# Designing a minibinder for an OmpH family outer membrane protein

The target is an OmpH family outer membrane protein from Alphaproteobacteria.

Target sequence: MSRIAFIDVQGVLRASEAARTIRDQIEVQRSTYQEEISRQERELRAAEQELAQQRGVLDPEAFQQRRQQFEQRVVEVQRGVQGKKRQLDEAYGQAMEQVRIALVEIVADIAKERKATAILSKSAIVLAEKGIDISEEALKRLNQRLTSVTVKLPPIQ

Starting binder: MDDEEISNLSPEEFIEELQKLIENSDDTTAAMDIASENIEKYIKHLKENDKFDPSIVRKMFIKLSRSIL

The two are predicted to dock like this:
């Protein structure tokens, strides 16, 4: 006779202590980048003011070169931000993969213990007895086995 | 975005369209590449129509930068 269990994988991952530590680390880095944006805004504001002062002083060609330099700096700032966004998304994904691998091992252990022949997603279940939902047990074991994950920042591309 | 679509957008509208494009994308790298291309096109458009205002451009890009991160 086949025995079935089900699990809310995404719910377990999101509720885990390890995932919380990942989110906390990403938020710290995001805050650091926001501070950098503030410093870059101050730099751009100073460059904008300098450009305004030079409009009536420089000949037209020299002024346009200064304006082009300002434009290039703005684009560079934005491009740097885009790189940081890619870095943070990659770092989050790599860190969460470690949590997912641990959860898969735990689910396999539970399935063996309960002699389950299949583990289904909770989203596929219309009605079931409480005893076949292994989400709470899996979360408990996940928090015991993996309390935190250190987020590593890949190189900014 | 094509040239005609870009020419009809105010700086605020352009940023909103970029934010939507980024939010709706499943591929961060592709979204950032498309955003970079559109930003360069928009700046070129502003310059060609004598609408490049350093103050507005600075505020526009800082707002976008904060929203991305």
């Amino acid at each position: 006779m086949s025995r079935i269990a089900f699990i809310d994988v995404q719910g377990v991952l999101r509720a885990s202590e390890a995932a919380r530590t990942i989110r906390d680390q990403i938020e710290v880095q995001r805050s650091t980048y926001q501070e950098e944006i503030s410093r870059q805004e101050r730099e751009l504001r100073a460059a904008e003011q300098e450009l305004a002062q030079q409009r009536g002083v420089l000949d037209p060609e020299a002024f346009q070169q200064r304006r082009q330099q300002f434009e290039q700096r703005v684009v560079e700032v934005q491009r740097g931000v885009q790189g940081k966004k890619r870095q943070l998304d990659e770092a989050y994904g790599q860190a969460m993969e470690q949590v997912r691998i641990a959860l898969v091992e735990i689910v396999a252990d539970i399935a063996k213990e309960r002699k389950a022949t299949a583990i289904l997603s909770k989203s596929a279940i219309v009605l079931a007895e409480k005893g076949i939902d292994i989400s709470e047990e899996a979360l408990k074991r996940l928090n015991q086995r993996l309390t935190s994950v250190t987020v590593k920042l890949p190189p900014i591309q | 975005m094509d040239d005609e679509e870009i020419s009809n957008l105010s700086p605020e509208e352009f940023i909103e369209e970029l934010q939507k494009l980024i939010e709706n994308s499943d591929d961060t790298t592709a979204a950032m590449d498309i955003a970079s291309e559109n930003i360069e096109k928009y700046i070129k458009h502003l310059k060609e129509n004598d609408k490049f205002d350093p103050s507005i451009v600075r505020k526009m890009f800082i707002k976008l930068s904060r929203s991305i991160l």

All structures and effects on binding described here come from computation rather than experiment.

## Polar contacts along the fourth helix

The first design changes the binder's serine 55 to threonine and arginine 58 to glutamine. Ser55 only grazes target Glu48, while Arg58 forms salt bridges with Glu41 and Glu48 and rests against Leu44 and the like-charged Arg45. The pair is predicted to destabilize the complex severely, and no reliable binding arrangement emerges. Glutamine is shorter than arginine and uncharged, so losing the salt bridges is a likely cause.

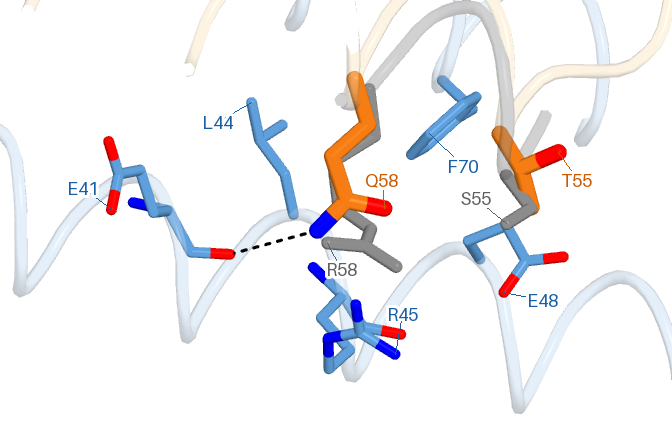
Serine 55 to threonine and arginine 58 to glutamine near target Glu41, Arg45 and Glu48, with old side chains in gray, new ones in orange and target residues in blue. In every panel, a dashed line is a polar contact in that particular model; the text goes by what most predictions agree on, which may be fewer bonds.

Next, binder glutamate 40 goes to arginine and arginine 66 to leucine. Glu40 has no steady partner; Arg66 hydrogen-bonds to target Gln34 and Ser38, lies against Ile37 and pairs with Glu41. Strong destabilization is predicted, with the binder's placement uncertain. Leucine cannot make side-chain hydrogen bonds, though the charge reversal at 40 may matter too.

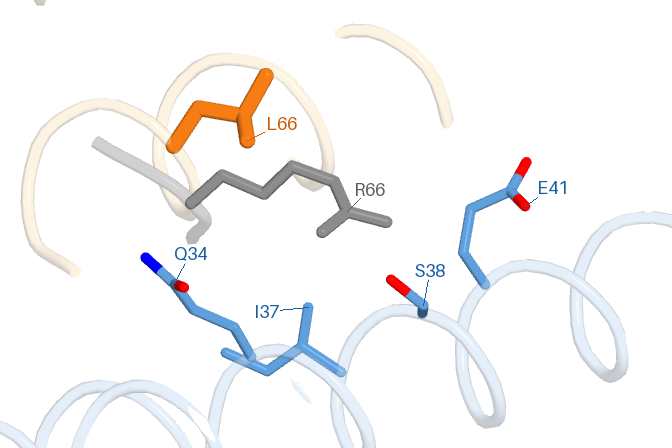
Arginine 66 to leucine beside target Gln34, Ile37, Ser38 and Glu41.

## The loop and the start of the fourth helix

Binder lysine 47 to methionine is combined with proline 54 to serine. The lysine forms a salt bridge with target Glu71, and the proline sits against Leu51 and Phe70. This design is predicted to destabilize the complex greatly. Met47 only brushes target Gln64 and Gln68, and Ser54 keeps Phe70 but loses Leu51. The lost charge pair and reduced nonpolar contact could both contribute.

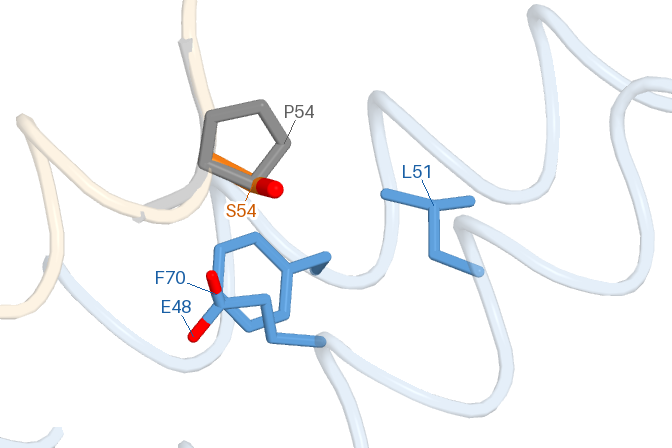
Proline 54 to serine near target Glu48, Leu51 and Phe70.

## The middle and end of the fourth helix

Binder phenylalanine 61, which lies against target Val74 and Gln78, goes to leucine. Arginine 66, the partner of target Gln34, Ile37, Ser38 and Glu41, goes to tyrosine. Together they are predicted to stabilize the complex, and this becomes the working design. Leu61 touches Val74, while Tyr66 covers Gln34 and Ile37 and hydrogen-bonds to the backbone of Ser38. Tyrosine may make up for the lost salt bridge by combining a broad ring with a polar tip, but neither mutation is tested alone.

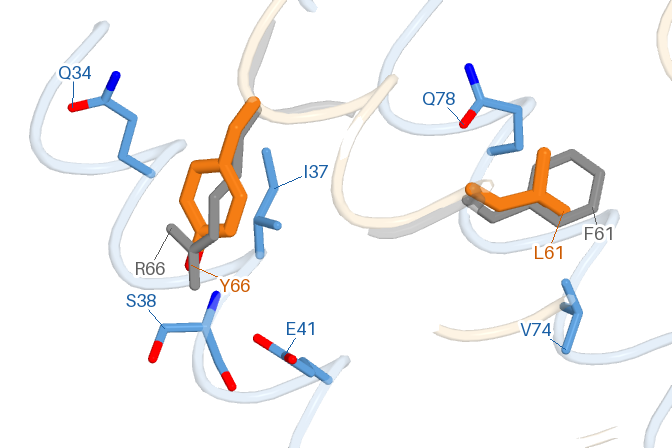
Phenylalanine 61 to leucine and arginine 66 to tyrosine, with target Gln34, Ile37, Ser38, Val74 and Gln78.

The following design takes binder isoleucine 39 to valine and leucine 69 to phenylalanine. Ile39 contacts target Gln78, and the terminal Leu69 nestles among Tyr33, Ile37, Val81 and Lys84. The complex is predicted to be far less stable and has no dependable geometry. A rigid ring may fit poorly where leucine sits, or valine may fall short of Gln78.

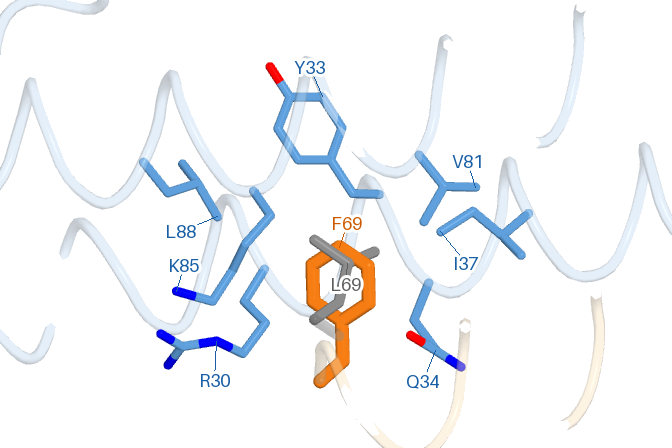
Leucine 69 to phenylalanine among target Tyr33, Ile37, Val81 and Lys85.

Binder leucine 69 to tryptophan alters the same site, alongside phenylalanine 52 to isoleucine, a loop position touching target Arg67, Phe70 and Glu71. These mutations are predicted to destabilize the complex heavily, leaving the binder without a settled position. Tryptophan may crowd the terminal site, while isoleucine offers less surface at the opposite end of the interface.

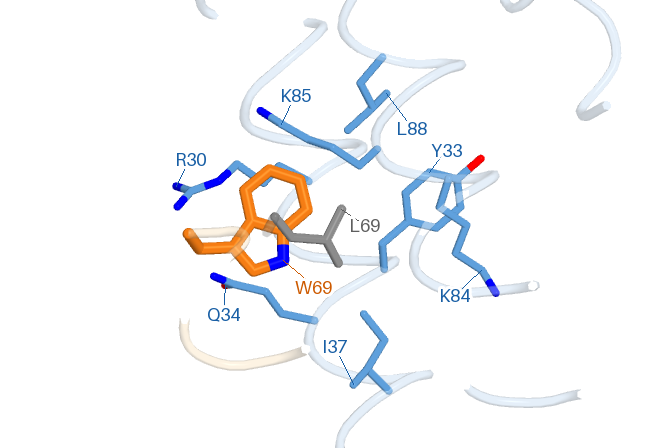
Leucine 69 to tryptophan near target Tyr33, Ile37, Lys84 and Leu88.

## Where the third and fourth helices meet the target

Binder isoleucine 43 goes to valine and leucine 64 to alanine. The old side chains only skim target Val75 and Gln78, respectively. A large loss of stability is predicted, and no convincing complex forms. Such light contacts do not explain this; the smaller residues may weaken the binder's own core.

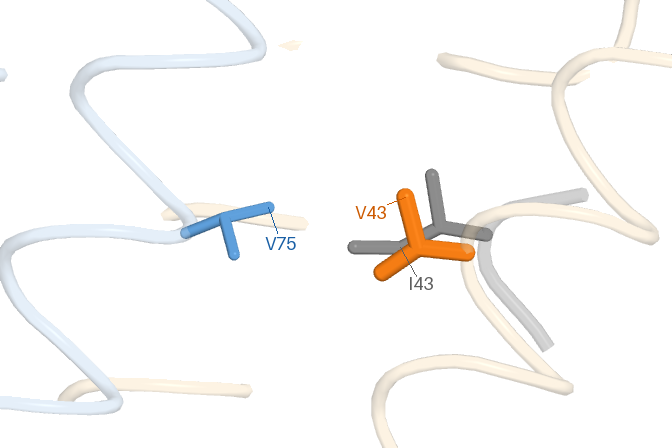
Isoleucine 43 to valine beside target Val75.

Another design pairs binder methionine 32 to isoleucine with leucine 61 to lysine. Met32 lies along target Gln82, Lys85 and Arg86, and Leu61 touches Val74. The mutations are predicted to destabilize the complex sharply, with no trustworthy arrangement found. Placing a charge against valine is probably costly, although branched isoleucine may also suit the helix poorly.

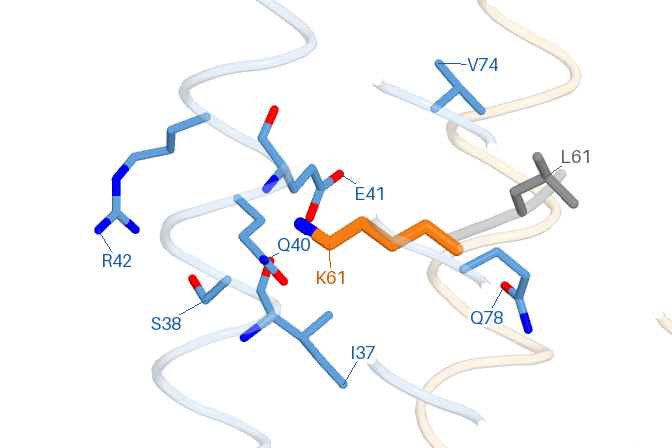
Leucine 61 to lysine in superposed models, with target Glu41, Val74 and Gln78.

Binder isoleucine 39, against target Gln78, now goes to threonine, and isoleucine 68, against Val81 and Lys85, goes to methionine. The prediction is a much less stable complex whose structure is uncertain. Threonine gives up nonpolar surface and methionine is more flexible than isoleucine, so either could loosen the fit.

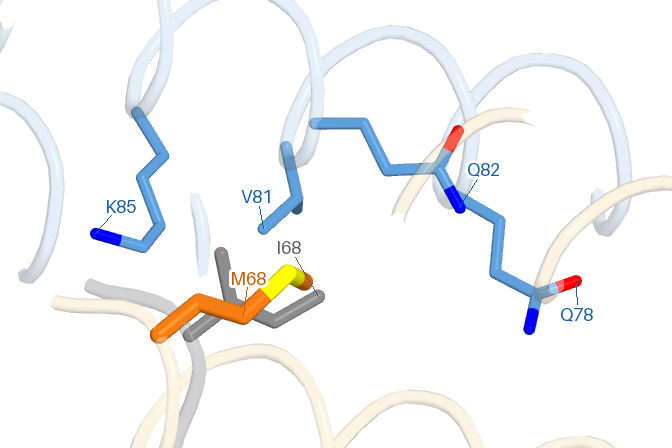
Isoleucine 68 to methionine near target Gln78, Val81, Gln82 and Lys85.

Binder methionine 32 to alanine comes with isoleucine 56 to threonine. Met32 spans target Gln82, Lys85 and Arg86, whereas Ile56 has no lasting target contact. This combination is predicted to stabilize the complex and is carried forward as the working design.

Ala32 touches only Lys85, and Thr56 still has no steady partner. Nearby, binder Thr29 takes over from Thr28 in hydrogen bonding to target Asp89, binder Asp33 bonds to Gln82, and the backbone of binder Ser36 bonds to Gln78. A smaller residue at 32 may let the third helix settle differently, though Thr56 could contribute indirectly.

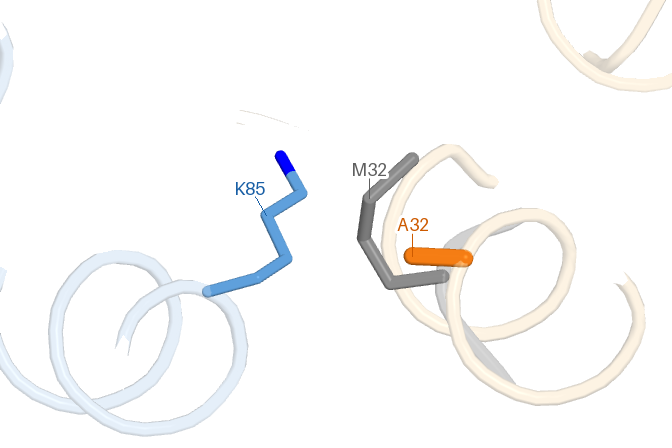
Methionine 32 to alanine in superposed models, beside target Lys85.

Binder leucine 61 to lysine returns, this time with isoleucine 62 to valine. Leu61 now contacts target Val74, Val77 and Gln78, and Ile62 contacts Ile37 and Glu41. The design is predicted to destabilize the complex badly and yields no reliable placement. Lysine is common to this result and the earlier pairing with Ile32, which suggests that the valine patch disfavors a charge.

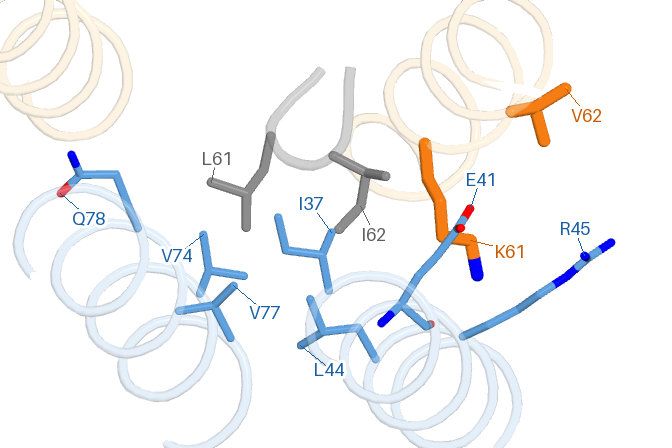
Leucine 61 to lysine and isoleucine 62 to valine in superposed models, with target Ile37, Glu41, Val74, Val77 and Gln78.

## The ends and center of the interface

Binder threonine 28, in light contact with target Lys85, goes to tryptophan. Tyrosine 66, which rests on target Gln34 and Ile37 and hydrogen-bonds to Gln34 and Ser38, goes to threonine. Major destabilization is predicted, with no clear way for the proteins to meet. Threonine retains a hydroxyl but lacks tyrosine's reach, and bulky tryptophan may disturb the start of the third helix.

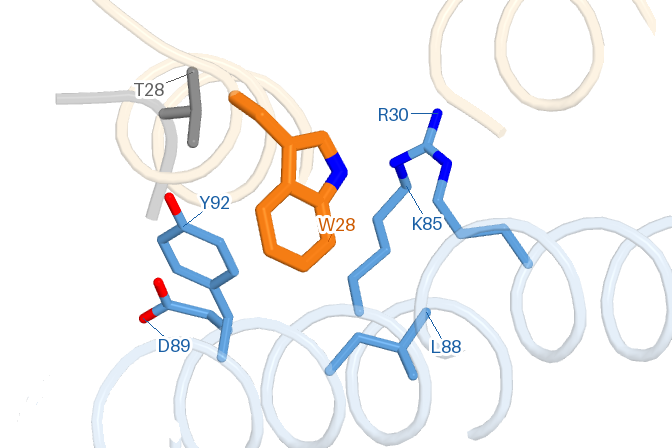
Threonine 28 to tryptophan near target Lys85, Leu88, Asp89 and Tyr92.

In the next design, binder lysine 47 goes to tyrosine and leucine 61 to histidine. Lys47 lies against target Glu71, and Leu61 against Val74, Val77 and Gln78. The pair is predicted to destabilize the complex substantially. Tyr47 hydrogen-bonds to target Gln64 and Gln68, while His61 touches Val74, Val75 and Gln78 but misses Val77. Binder Ala32 and Ile39 also lose their contacts. The new bonds apparently cannot offset leaving Glu71, placing a polar ring among valines, or both.

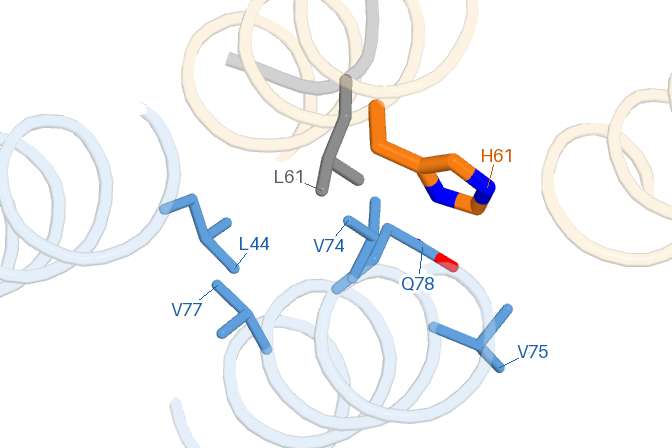
Leucine 61 to histidine among target Val74, Val75, Val77 and Gln78.

Binder arginine 58 to valine is joined by leucine 69 to histidine. Arg58 bridges target Glu41 and Glu48; Leu69 sits against Tyr33, Ile37 and Lys84, with its backbone bonded to Arg30. Predicted stability drops steeply, and the binder finds no well-defined position. Valine cannot pair with the glutamates, and histidine probably suits the largely nonpolar terminal site poorly.

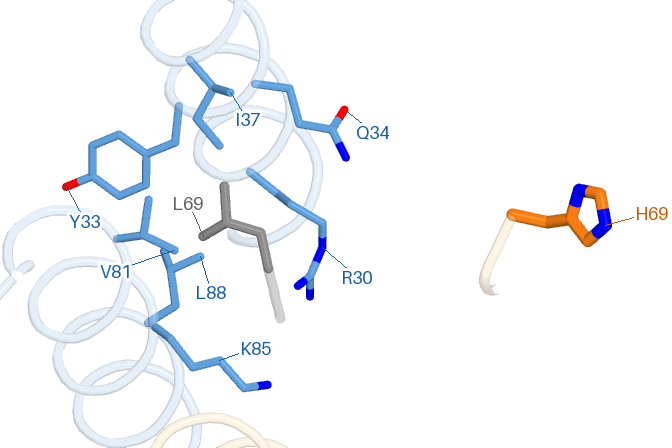
Leucine 69 to histidine in superposed models, near target Arg30, Tyr33, Ile37 and Val81.

Binder aspartate 50, a loop residue with no steady target partner, goes to glycine, and serine 65, against target Ile37 and Val81, goes to alanine. The mutations are predicted to destabilize the complex considerably. Ala65 keeps the same neighbors and Gly50 gains none, so local contacts do not explain the result. A more flexible loop is one possibility, and the hydrogen bonds from binder Thr29 and Asp33 are also lost.

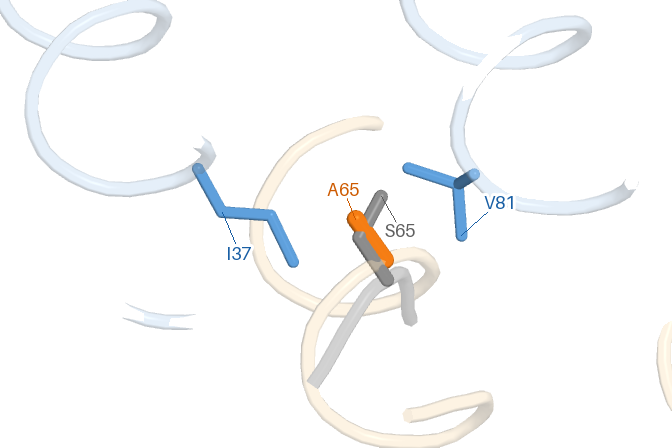
Serine 65 to alanine beside target Ile37 and Val81.

Binder alanine 32 to methionine restores the starting residue, while leucine 61 goes to tyrosine. Ala32 touches target Lys85, and Leu61 touches Val74, Val77 and Gln78. A far less stable complex is predicted. Met32 reaches Gln82 and Lys85, but binder Thr29 loses its bond to target Asp89 and binder Asp33 loses its links to Gln82 and Arg86. Tyr61 keeps only Val74. Extra bulk at either position may prevent close seating.

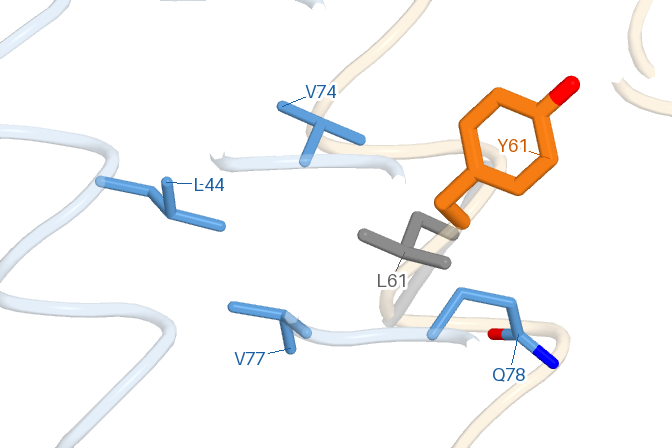
Leucine 61 to tyrosine near target Leu44, Val74, Val77 and Gln78.

Binder glutamate 40 goes to histidine and isoleucine 62 to valine. In the working design, Glu40 lies against target Gln78 and forms a salt bridge with Arg79, while Ile62 touches Ile37 and Glu41. Predicted stability is essentially unchanged, and the working design stays. His40 only grazes Val75 and Arg79, and Val62 keeps Glu41 alone. The Arg79 salt bridge therefore seems dispensable, and tolerance of Val62 points further to Lys61 as the problem in their earlier pairing.

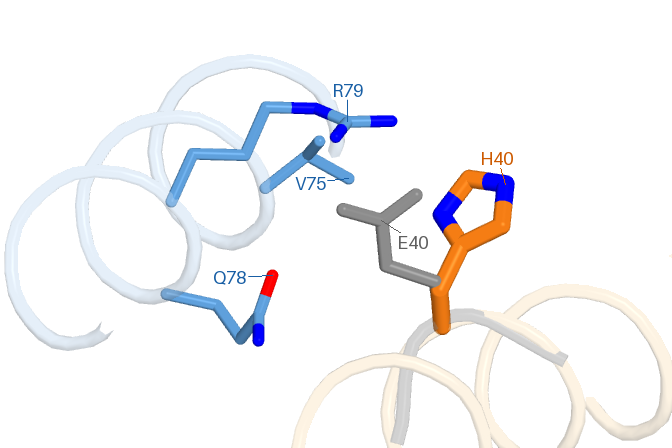
Glutamate 40 to histidine near target Val75, Gln78 and Arg79.

Binder leucine 61 to valine is combined with isoleucine 62 to valine, shortening the side chains against target Val74, Val77 and Gln78 and against Ile37 and Glu41. The design is predicted to leave the complex about as stable as before, so it is not adopted. Val61 retains Val74 and Gln78, Val62 retains Glu41, and binder Ile43 gains contact with target Val75. Compact nonpolar residues appear sufficient here.

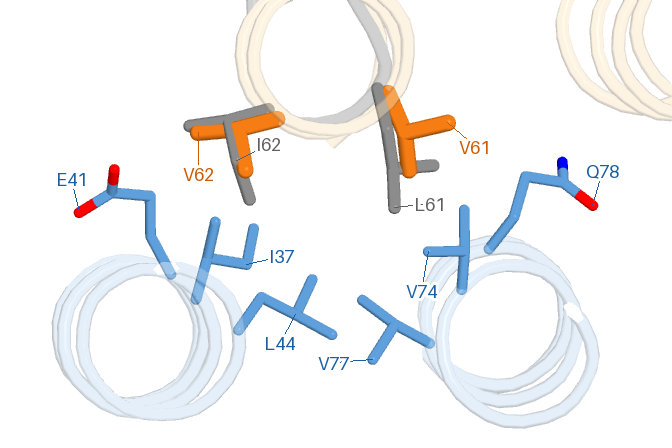
Leucine 61 to valine and isoleucine 62 to valine, with target Ile37, Glu41, Val74, Val77 and Gln78.

## The whole interface

The best design carries methionine 32 to alanine, isoleucine 56 to threonine, phenylalanine 61 to leucine and arginine 66 to tyrosine. It is predicted to form a much more stable complex than the starting binder, with a confidently modelled interface.

Final binder: MDDEEISNLSPEEFIEELQKLIENSDDTTAAADIASENIEKYIKHLKENDKFDPSTVRKMLIKLSYSIL

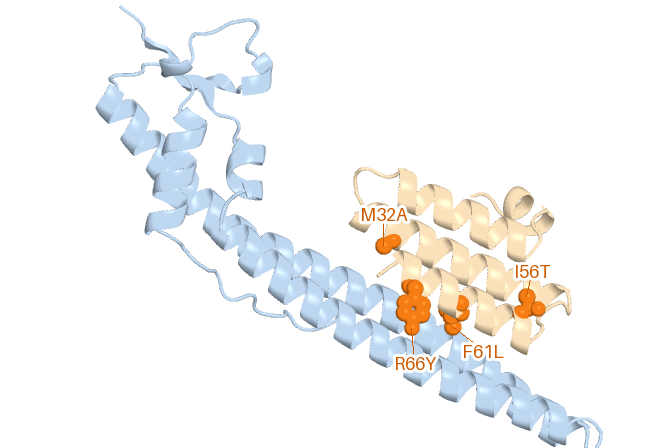
The final complex, with the target in pale blue, the binder in pale orange and side chains that differ from the start as orange spheres.

Because every design changes a pair of residues, preferences at single positions remain inferences. The predictions favor compact nonpolar side chains along the binder's fourth helix and tip: leucine or valine at 61 against target Val74, isoleucine or valine at 62, Ile68 against Val81, and Leu69 against Tyr33 and Ile37. They also favor binder Arg58 between target Glu41 and Glu48, and Tyr66 across target Gln34, Ile37 and Ser38.

On the third helix, the predictions favor a small residue at 32, with binder Thr29 and Asp33 bonding to target Asp89 and Gln82, and Ile39 against target Gln78. Binder Lys47, Phe52 and Pro54 are best retained around target Phe70 and Glu71.

The predictions argue against charged or polar side chains at binder position 61, rings at 69 and removal of the charge at 58. They also suggest caution with binder Ile43, Asp50, Leu64 and Ser65, where modest or absent target contact does not make a mutation safe.